# Changing a nanobody against nucleoside 2-deoxyribosyltransferase

The target is nucleoside 2-deoxyribosyltransferase from Burkholderiaceae.

Target sequence: MKLYLAGPMTGLSKLNLRAFHEEAARLRAMGYEIANPVEFNVDRNAGWQACMRVDIPELVKCDGVRMLGDWESSPDATLERHIAMKLGMKVEYARQMMV

Starting nanobody, numbered sequentially along the chain: QVQLVESGGGPVEAGGSLRLSCAASGRTDSNITLAWFRQAPGKEREFLSVLMWFIGETSIADSVKGRFTMSRDPAKITVYLQMNGLKPEDTAVYYCAAGDFSRGGSFYSPESYDDWGQGTQVTVSS

Predicted complex (target, then binder):
């Protein structure tokens, strides 16, 4: 099962990058195959649209998406979740939501 | 540029409800994102909710989850903020904001929004 990681990437703060790497490592240790966008978006000076043009093809190859904490603040994560839902992909959440 | 007109504010008793409206006009396209913020006296603007128009996705701040709901009029670019269970702490000027997030940003940051309404006052009495 291959999962794409989605979460806040804008600005690529050290905390954002760390969250992606930590979740990828955790899920890989459990046996998942992980598409981690911080690993394949190597040009950190590329604009947001250029990064998304790399990310969306990788997203749609996956079986599901794993939403990182605070994904609700991120326009890109919100769009990626929307695409996953419309394609019938599995949507999972790292943070358990109240309600 | 996008012109934003808020309405529906006013005085209300604690526990009451209000529905705010924001009508968008001008250069509006399908990439428009609309948000509600509020600003209490002496405080910074606080994010409340956002709607990405094209995909219809919404997000709402944890501080008002369960009490406030954002919705839209599917016939025109107008969004609503339904506010229930109002408390004196909800007293603030409520702003509608518009942005284009095709270049990234954060929904929570006022700096990510290009256009703002004049604001509408909500005053909750005990």
């Amino acid at each position: 099962m291959k999962l794409y990681l989605a979460g806040p990437m804008t600005g690529l703060s050290k905390l954002n990058l760390r969250a992606f790497h930590e979740e990828a490592a955790r899920l890989r240790a459990m046996g998942y195959e992980i598409a981690n966008p911080v690993e394949f978006n190597v040009d950190r000076n590329a604009g947001w649209q250029a990064c998304m043009r790399v990310d969306i093809p990788e997203l749609v190859k996956c079986d599901g998406v794993r939403m990182l904490g605070d994904w609700e603040s991120s326009p890109d994560a919100t769009l990626e979740r929307h695409i996953a839902m419309k394609l019938g992909m599995k949507v999972e959440y790292a943070r358990q939501m109240m309600v | 540029q996008v012109q934003l007109v808020e309405s529906g504010g006013g005085p209300v008793e604690a526990g009451g409800s209000l529905r705010l409206s924001c009508a968008a006009s001008g250069r509006t396209d399908s990439n428009i994102t609309l948000a509600w913020f509020r600003q209490a006296p002496g405080k910074e603007r606080e994010f409340l909710s956002v709607l990405m128009w094209f995909i219809g996705e919404t997000s709402i701040a944890d501080s008002v989850k369960g009490r406030f709901t954002m919705s839209r009029d599917p016939a025109k670019i107008t969004v609503y903020l339904q506010m229930n269970g109002l408390k004196p702490e909800d007293t603030a000027v409520y702003y509608c904001a518009a942005g284009d997030f095709s270049r990234g940003g954060s929904f929570y940051s006022p700096e990510s929004y290009d256009d703002w309404g004049q604001g509408t006052q909500v005053t909750v009495s005990s």

However plausible they seem, the structures and binding effects described here are computed, not measured.

## Candidate 1: F107Y

F107 in the nanobody's CDR3 lies against target S73, S74 and P75, making a backbone-to-backbone hydrogen bond with S73. What does adding a hydroxyl do?

Result: Predicted affinity decreases sharply, and the model finds no reliable placement for the nanobody. The ring may sit too snugly to accept an extra polar group.

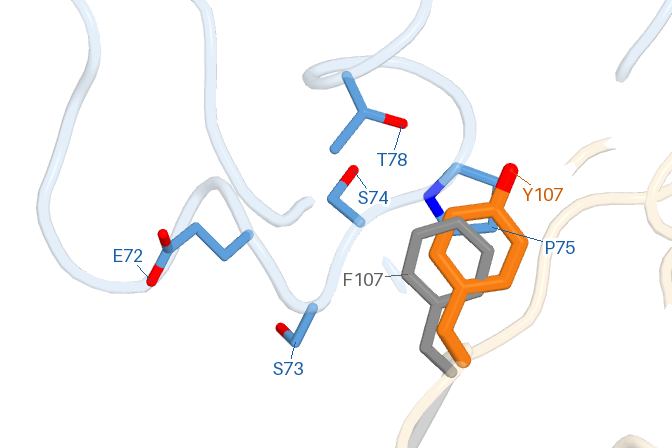
F107Y beside target S73, S74, P75 and T78, with the old side chain gray, the new one orange and target residues blue. Throughout, dashed lines are the polar contacts of just the one model drawn; only those that persist from model to model count as bonds in the text.

## Candidate 2: I55V

I55 in CDR2 rests on L79 and H82 of a target helix. How does the shorter valine compare?

Result: Computed binding goes down, and the binding position becomes uncertain. Isoleucine's extra carbon is probably needed to reach the helix.

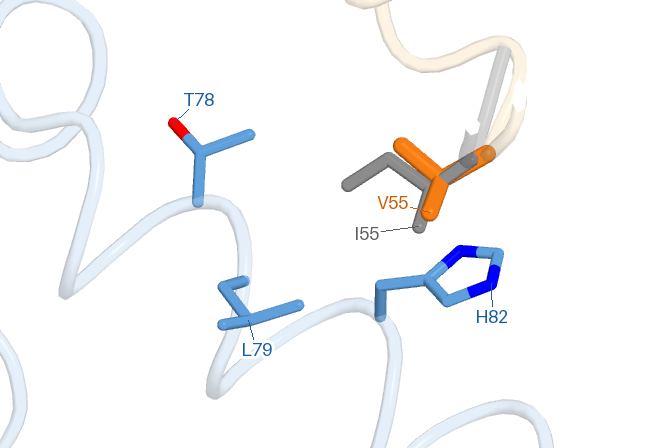
I55V with target T78, L79 and H82.

## Candidate 3: F101I and G105L

In CDR3, F101 contacts target P75, while G105 only grazes target T10, S73 and P75. What happens with aliphatic side chains at both positions?

Result: The modelled interface improves, making this the running best. I101 touches target W48 as well as P75, whereas L105 just brushes P75. Bridging two nonpolar rings plausibly helps, though neither change is tested alone.

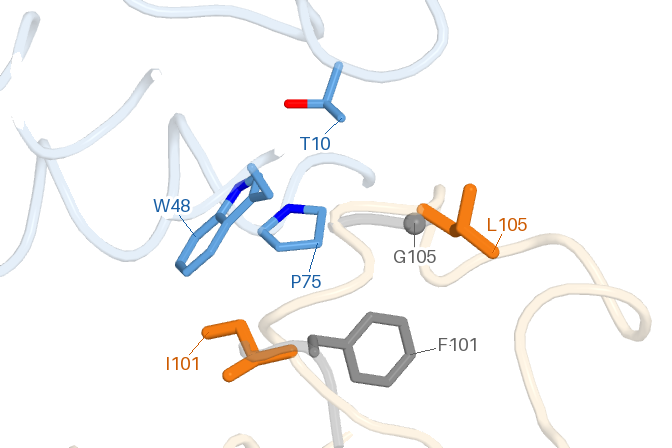
F101I and G105L with target T10, W48 and P75.

## Candidate 4: S102K, L105M and Y108R

Within CDR3, S102 meets target Q49, L105 skims P75, and Y108 lies against E72 and S73. How do two positive charges and a methionine fare?

Result: Predicted affinity increases, and all three changes carry forward. R108 keeps the S73 contact and forms a salt bridge with target D70, M105 settles onto P75, and K102 only grazes W48.

Elsewhere, nanobody M52 gains contact with P75, and nanobody R103 packs against target R44 and hydrogen-bonds to its backbone. Nanobody S59 loses a hydrogen bond to E72. The charge pairing and fuller coverage of P75 may both contribute.

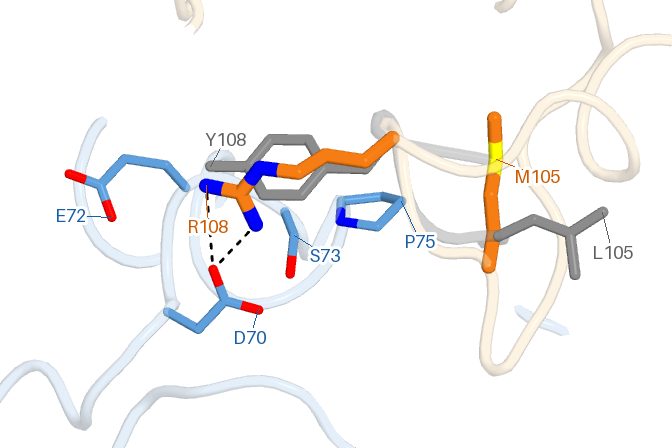
Y108R and L105M with target D70, E72, S73 and P75.

## Candidate 5: I55Y, E57R and R103K

In CDR2, I55 covers target T78, L79 and H82, while E57 touches T78 and hydrogen-bonds to H82. R103 in CDR3 bonds to the backbone of target D43, R44 and A46 and lies against R44 and C51. What follows from replacing all three?

Result: By the model, this candidate is far less likely to bind, and no dependable complex emerges. Tyrosine may crowd the helix, arginine may repel target R81, and lysine cannot match arginine's spread of hydrogen bonds. Their effects cannot be separated.

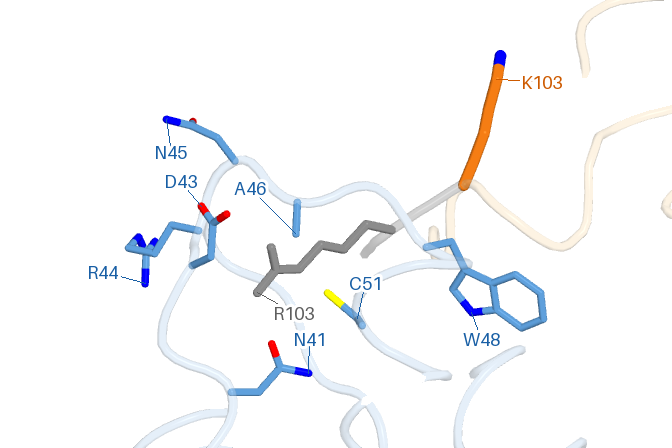
R103K, laid onto the earlier design's pose, with the target loop from N41 to A46, plus W48 and C51.

## Candidate 6: K102L

K102 in CDR3 makes only glancing contact with target W48. What does a nonpolar leucine do here?

Result: Computed binding goes down steeply. L102 packs against target W48 and Q49, and nanobody G104 gains a backbone hydrogen bond to T10. However, nanobody M52 loses P75, and R103 loses its hold on R44. The local gain seems to come at the expense of more useful contacts.

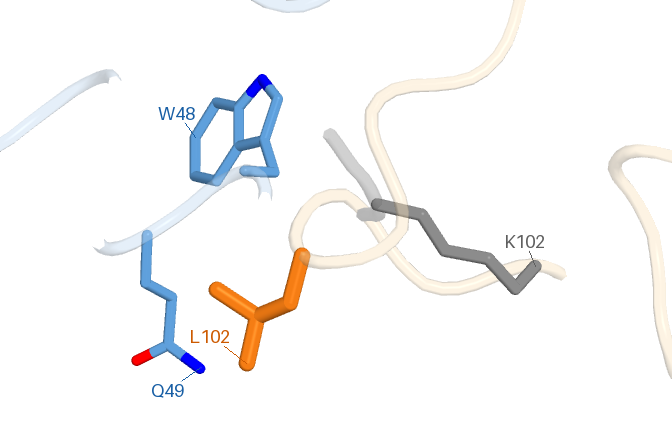
K102L with target W48 and Q49, the old binder laid onto the new pose.

## Candidate 7: I101Y, K102D and R108K

In CDR3, I101 spans target W48 and P75, K102 brushes W48, and R108 pairs with D70 and touches S73. What comes of a ring, a charge reversal and a different basic residue?

Result: The modelled interface deteriorates greatly. All three positions keep their partners, and nanobody E57 gains a salt bridge with target R81, but R103 again lets go of R44. Both candidates that replace K102 share that loss, so lysine may help position its neighbor, although the other changes could matter here.

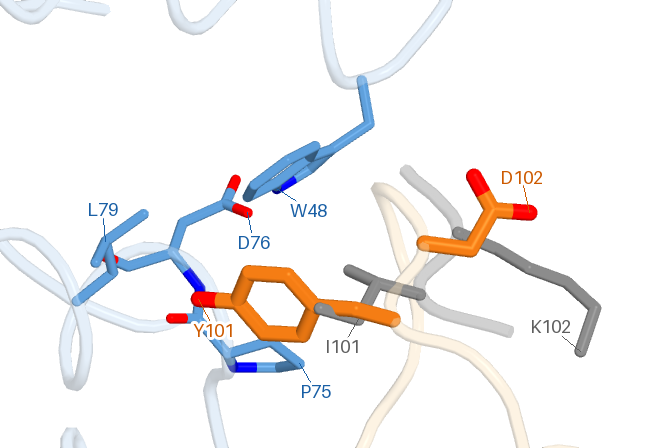
I101Y and K102D with target W48, P75, D76 and L79.

## Candidate 8: N31R and S59T

N31 in CDR1 and S59 in CDR2 lightly touch target Q49 and E72, respectively. Do larger side chains make a difference?

Result: Predicted affinity is essentially unchanged, so the running best stays. R31 still only grazes Q49. T59 packs against E72 and hydrogen-bonds to its backbone, perhaps merely replacing a bond to water.

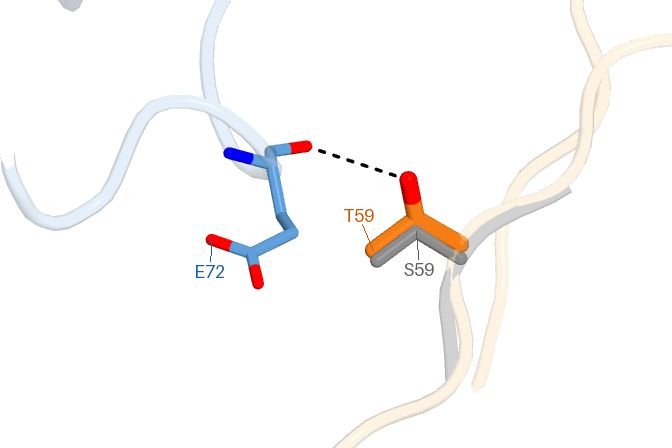
S59T with target E72.

## Candidate 9: I101F and R108Q

I101 sits against target W48 and P75, and R108 contacts S73 and pairs with D70. How do phenylalanine and neutral glutamine compare at these CDR3 positions?

Result: The model makes binding much less likely. F101 keeps both partners and Q108 still touches S73, but the salt bridge is gone. That loss is a likely cause, though the ring at 101 may also fit less well.

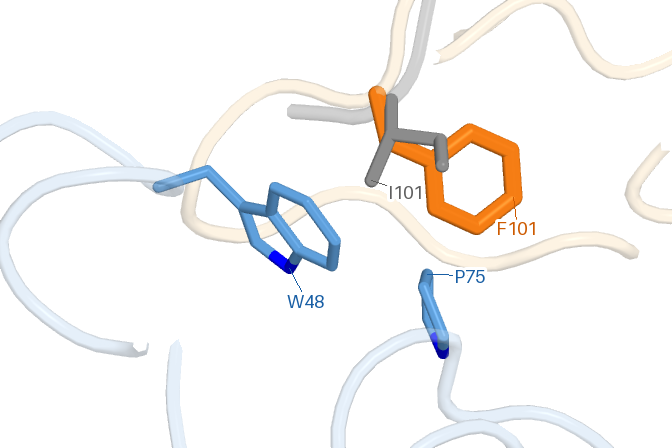
I101F with target W48 and P75.

## Candidate 10: G56D

G56 lies between I55 and E57 in CDR2 and has no consistent target contact. What does aspartate do there?

Result: Computed binding goes up, and this becomes the running best. D56 has no consistent partner either, so contacts do not explain the gain. It might steady the CDR2 turn.

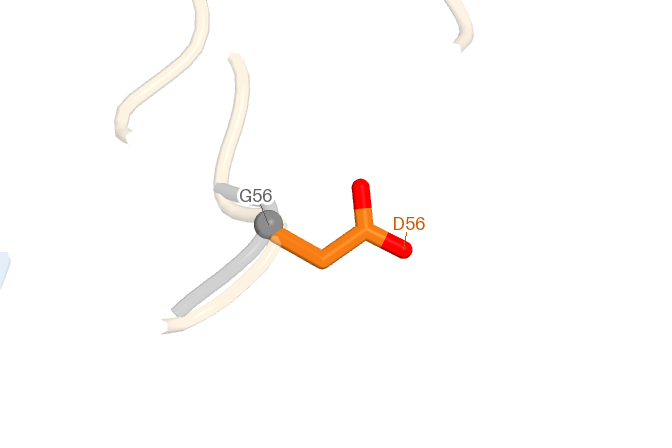
G56D, with no target residue close enough to be drawn.

## Candidate 11: M105L

M105 in CDR3 rests on target P75. How does a return to leucine compare?

Result: Predicted affinity decreases. L105 only skims target S73 and P75, suggesting that methionine's longer, flexible chain reaches the proline better. This single change supports a role for M105 in candidate 4's gain.

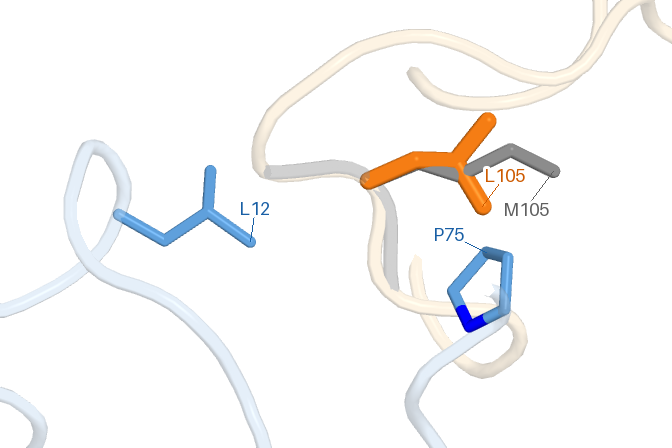
M105L with target L12 and P75.

## Candidate 12: F54L and M105L

F54 in CDR2 leans on target L79, and M105 on P75. What happens with leucine at both?

Result: The modelled interface deteriorates. L54 has no lasting target contact, and L105 merely brushes S73 and P75. Since M105L alone is already unfavorable, the cost of losing the ring is unclear.

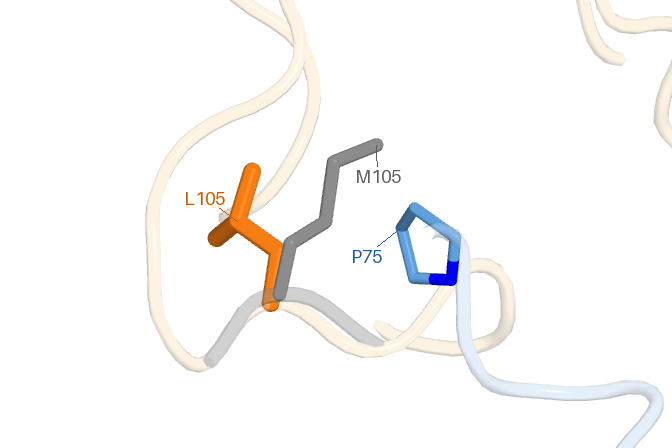
M105L with target P75.

## Candidate 13: M52I

M52 in CDR2 contacts target P75 and T78. Does it matter whether this nonpolar chain is branched?

Result: There is a large decrease in predicted affinity. I52 keeps T78 but misses P75, and nanobody E57 loses contact with T78. Branching near the backbone probably limits reach and disturbs the neighboring packing.

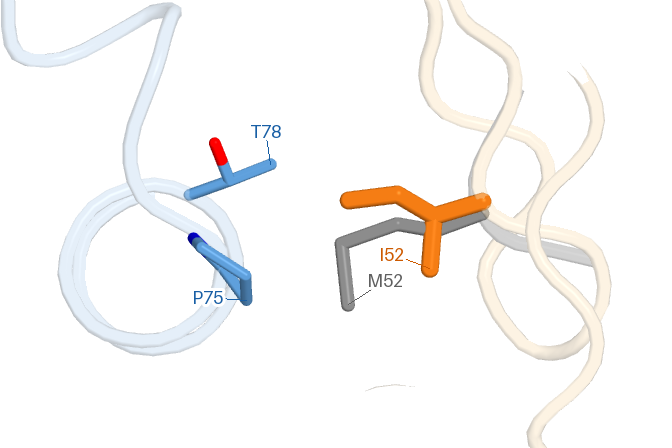
M52I with target P75 and T78.

## Candidate 14: T33I, M105L and S109A

T33 in CDR1 and S109 in CDR3 make no regular target contact, while M105 lies on target P75. What is the effect of removing two hydroxyls alongside M105L?

Result: Binding is less likely, by the model. I33 and A109 stay out of contact, and L105 grazes S73 and P75. Nanobody S59 gains a hydrogen bond to target E72 and K102 meets Q49. However, M52 loses P75, E57 loses T78, and R103 loses its bond to D43. M105L could account for the decline by itself.

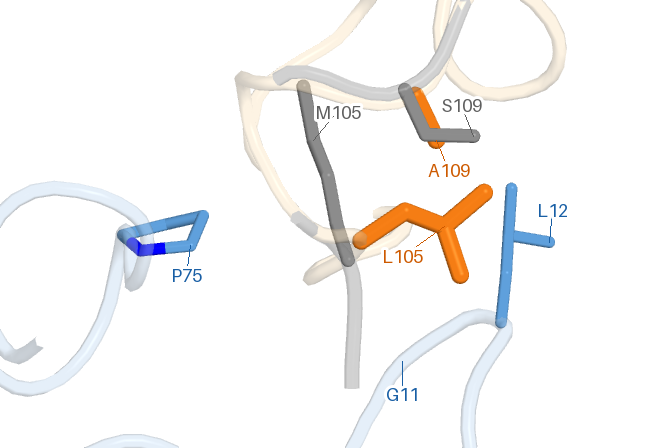
M105L and S109A with target G11, L12 and P75.

## Candidate 15: T28I, F54L and M105L

T28 in CDR1 has no steady partner, while F54 and M105 touch target L79 and P75, respectively. How does isoleucine at 28 combine with the two leucines?

Result: Computed binding goes down sharply. Neither I28 nor L54 holds a target contact, L105 skims S73 and P75, and nanobody M52 slips off P75. Thinner packing over the helix probably contributes.

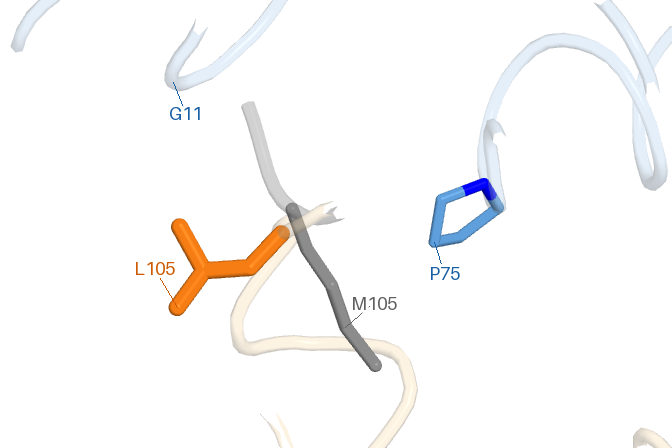
M105L with target G11 and P75.

## Candidate 16: D29S, F54L and M105L

D29 in CDR1 also lacks a steady partner. What happens if it becomes serine while F54, on target L79, and M105, on target P75, become leucines?

Result: Predicted affinity decreases. S29 and L54 make no consistent contact, L105 brushes S73 and P75, and nanobody M52 again loses P75. Weaker packing is a plausible cause, but the contacts do not explain why the drop is smaller than in candidate 15.

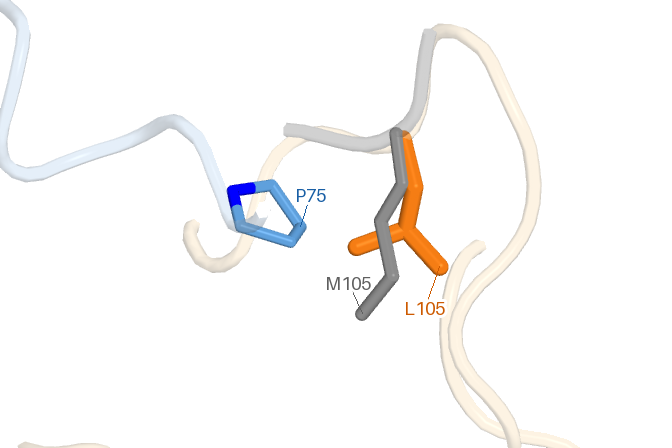
M105L with target P75.

## The overall best design

Candidate 10 is the overall best, carrying G56D, F101I, S102K, G105M and Y108R. Its predicted affinity is far higher than the starting nanobody's, with moderate confidence in the modelled interface.

Final sequence: QVQLVESGGGPVEAGGSLRLSCAASGRTDSNITLAWFRQAPGKEREFLSVLMWFIDETSIADSVKGRFTMSRDPAKITVYLQMNGLKPEDTAVYYCAAGDIKRGMSFRSPESYDDWGQGTQVTVSS

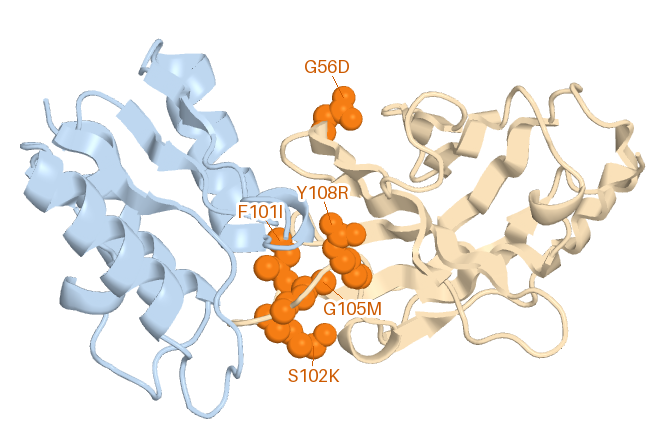
The whole final complex, with the target pale blue, the nanobody pale orange and the changed side chains as orange spheres.

## What this target wants from a binder

The predictions favor nonpolar coverage of target P75 by nanobody M52, I101, M105 and F107. Unbranched methionine suits 52 and 105, isoleucine at 101 also reaches target W48, and phenylalanine suits 107, whose backbone bonds to target S73. Along the target helix bearing T78, L79 and H82, the best design uses F54 and I55 for packing and E57 for a hydrogen bond to H82.

Two nanobody arginines supply further polar contacts: R103 holds the backbone of target D43, R44 and A46, and R108 pairs with target D70. The model also favors K102 and D56, although neither makes a firm contact.

The changes to avoid on the predictions' strongest evidence, each tested alone, are F107Y, I55V, K102L, M105L and M52I. The case against rings at 101 or replacements at 54, 57, 103 and 108 is weaker, because those come only in combinations. New contacts are no guarantee of better computed binding, especially when they displace existing ones at target P75 or R44.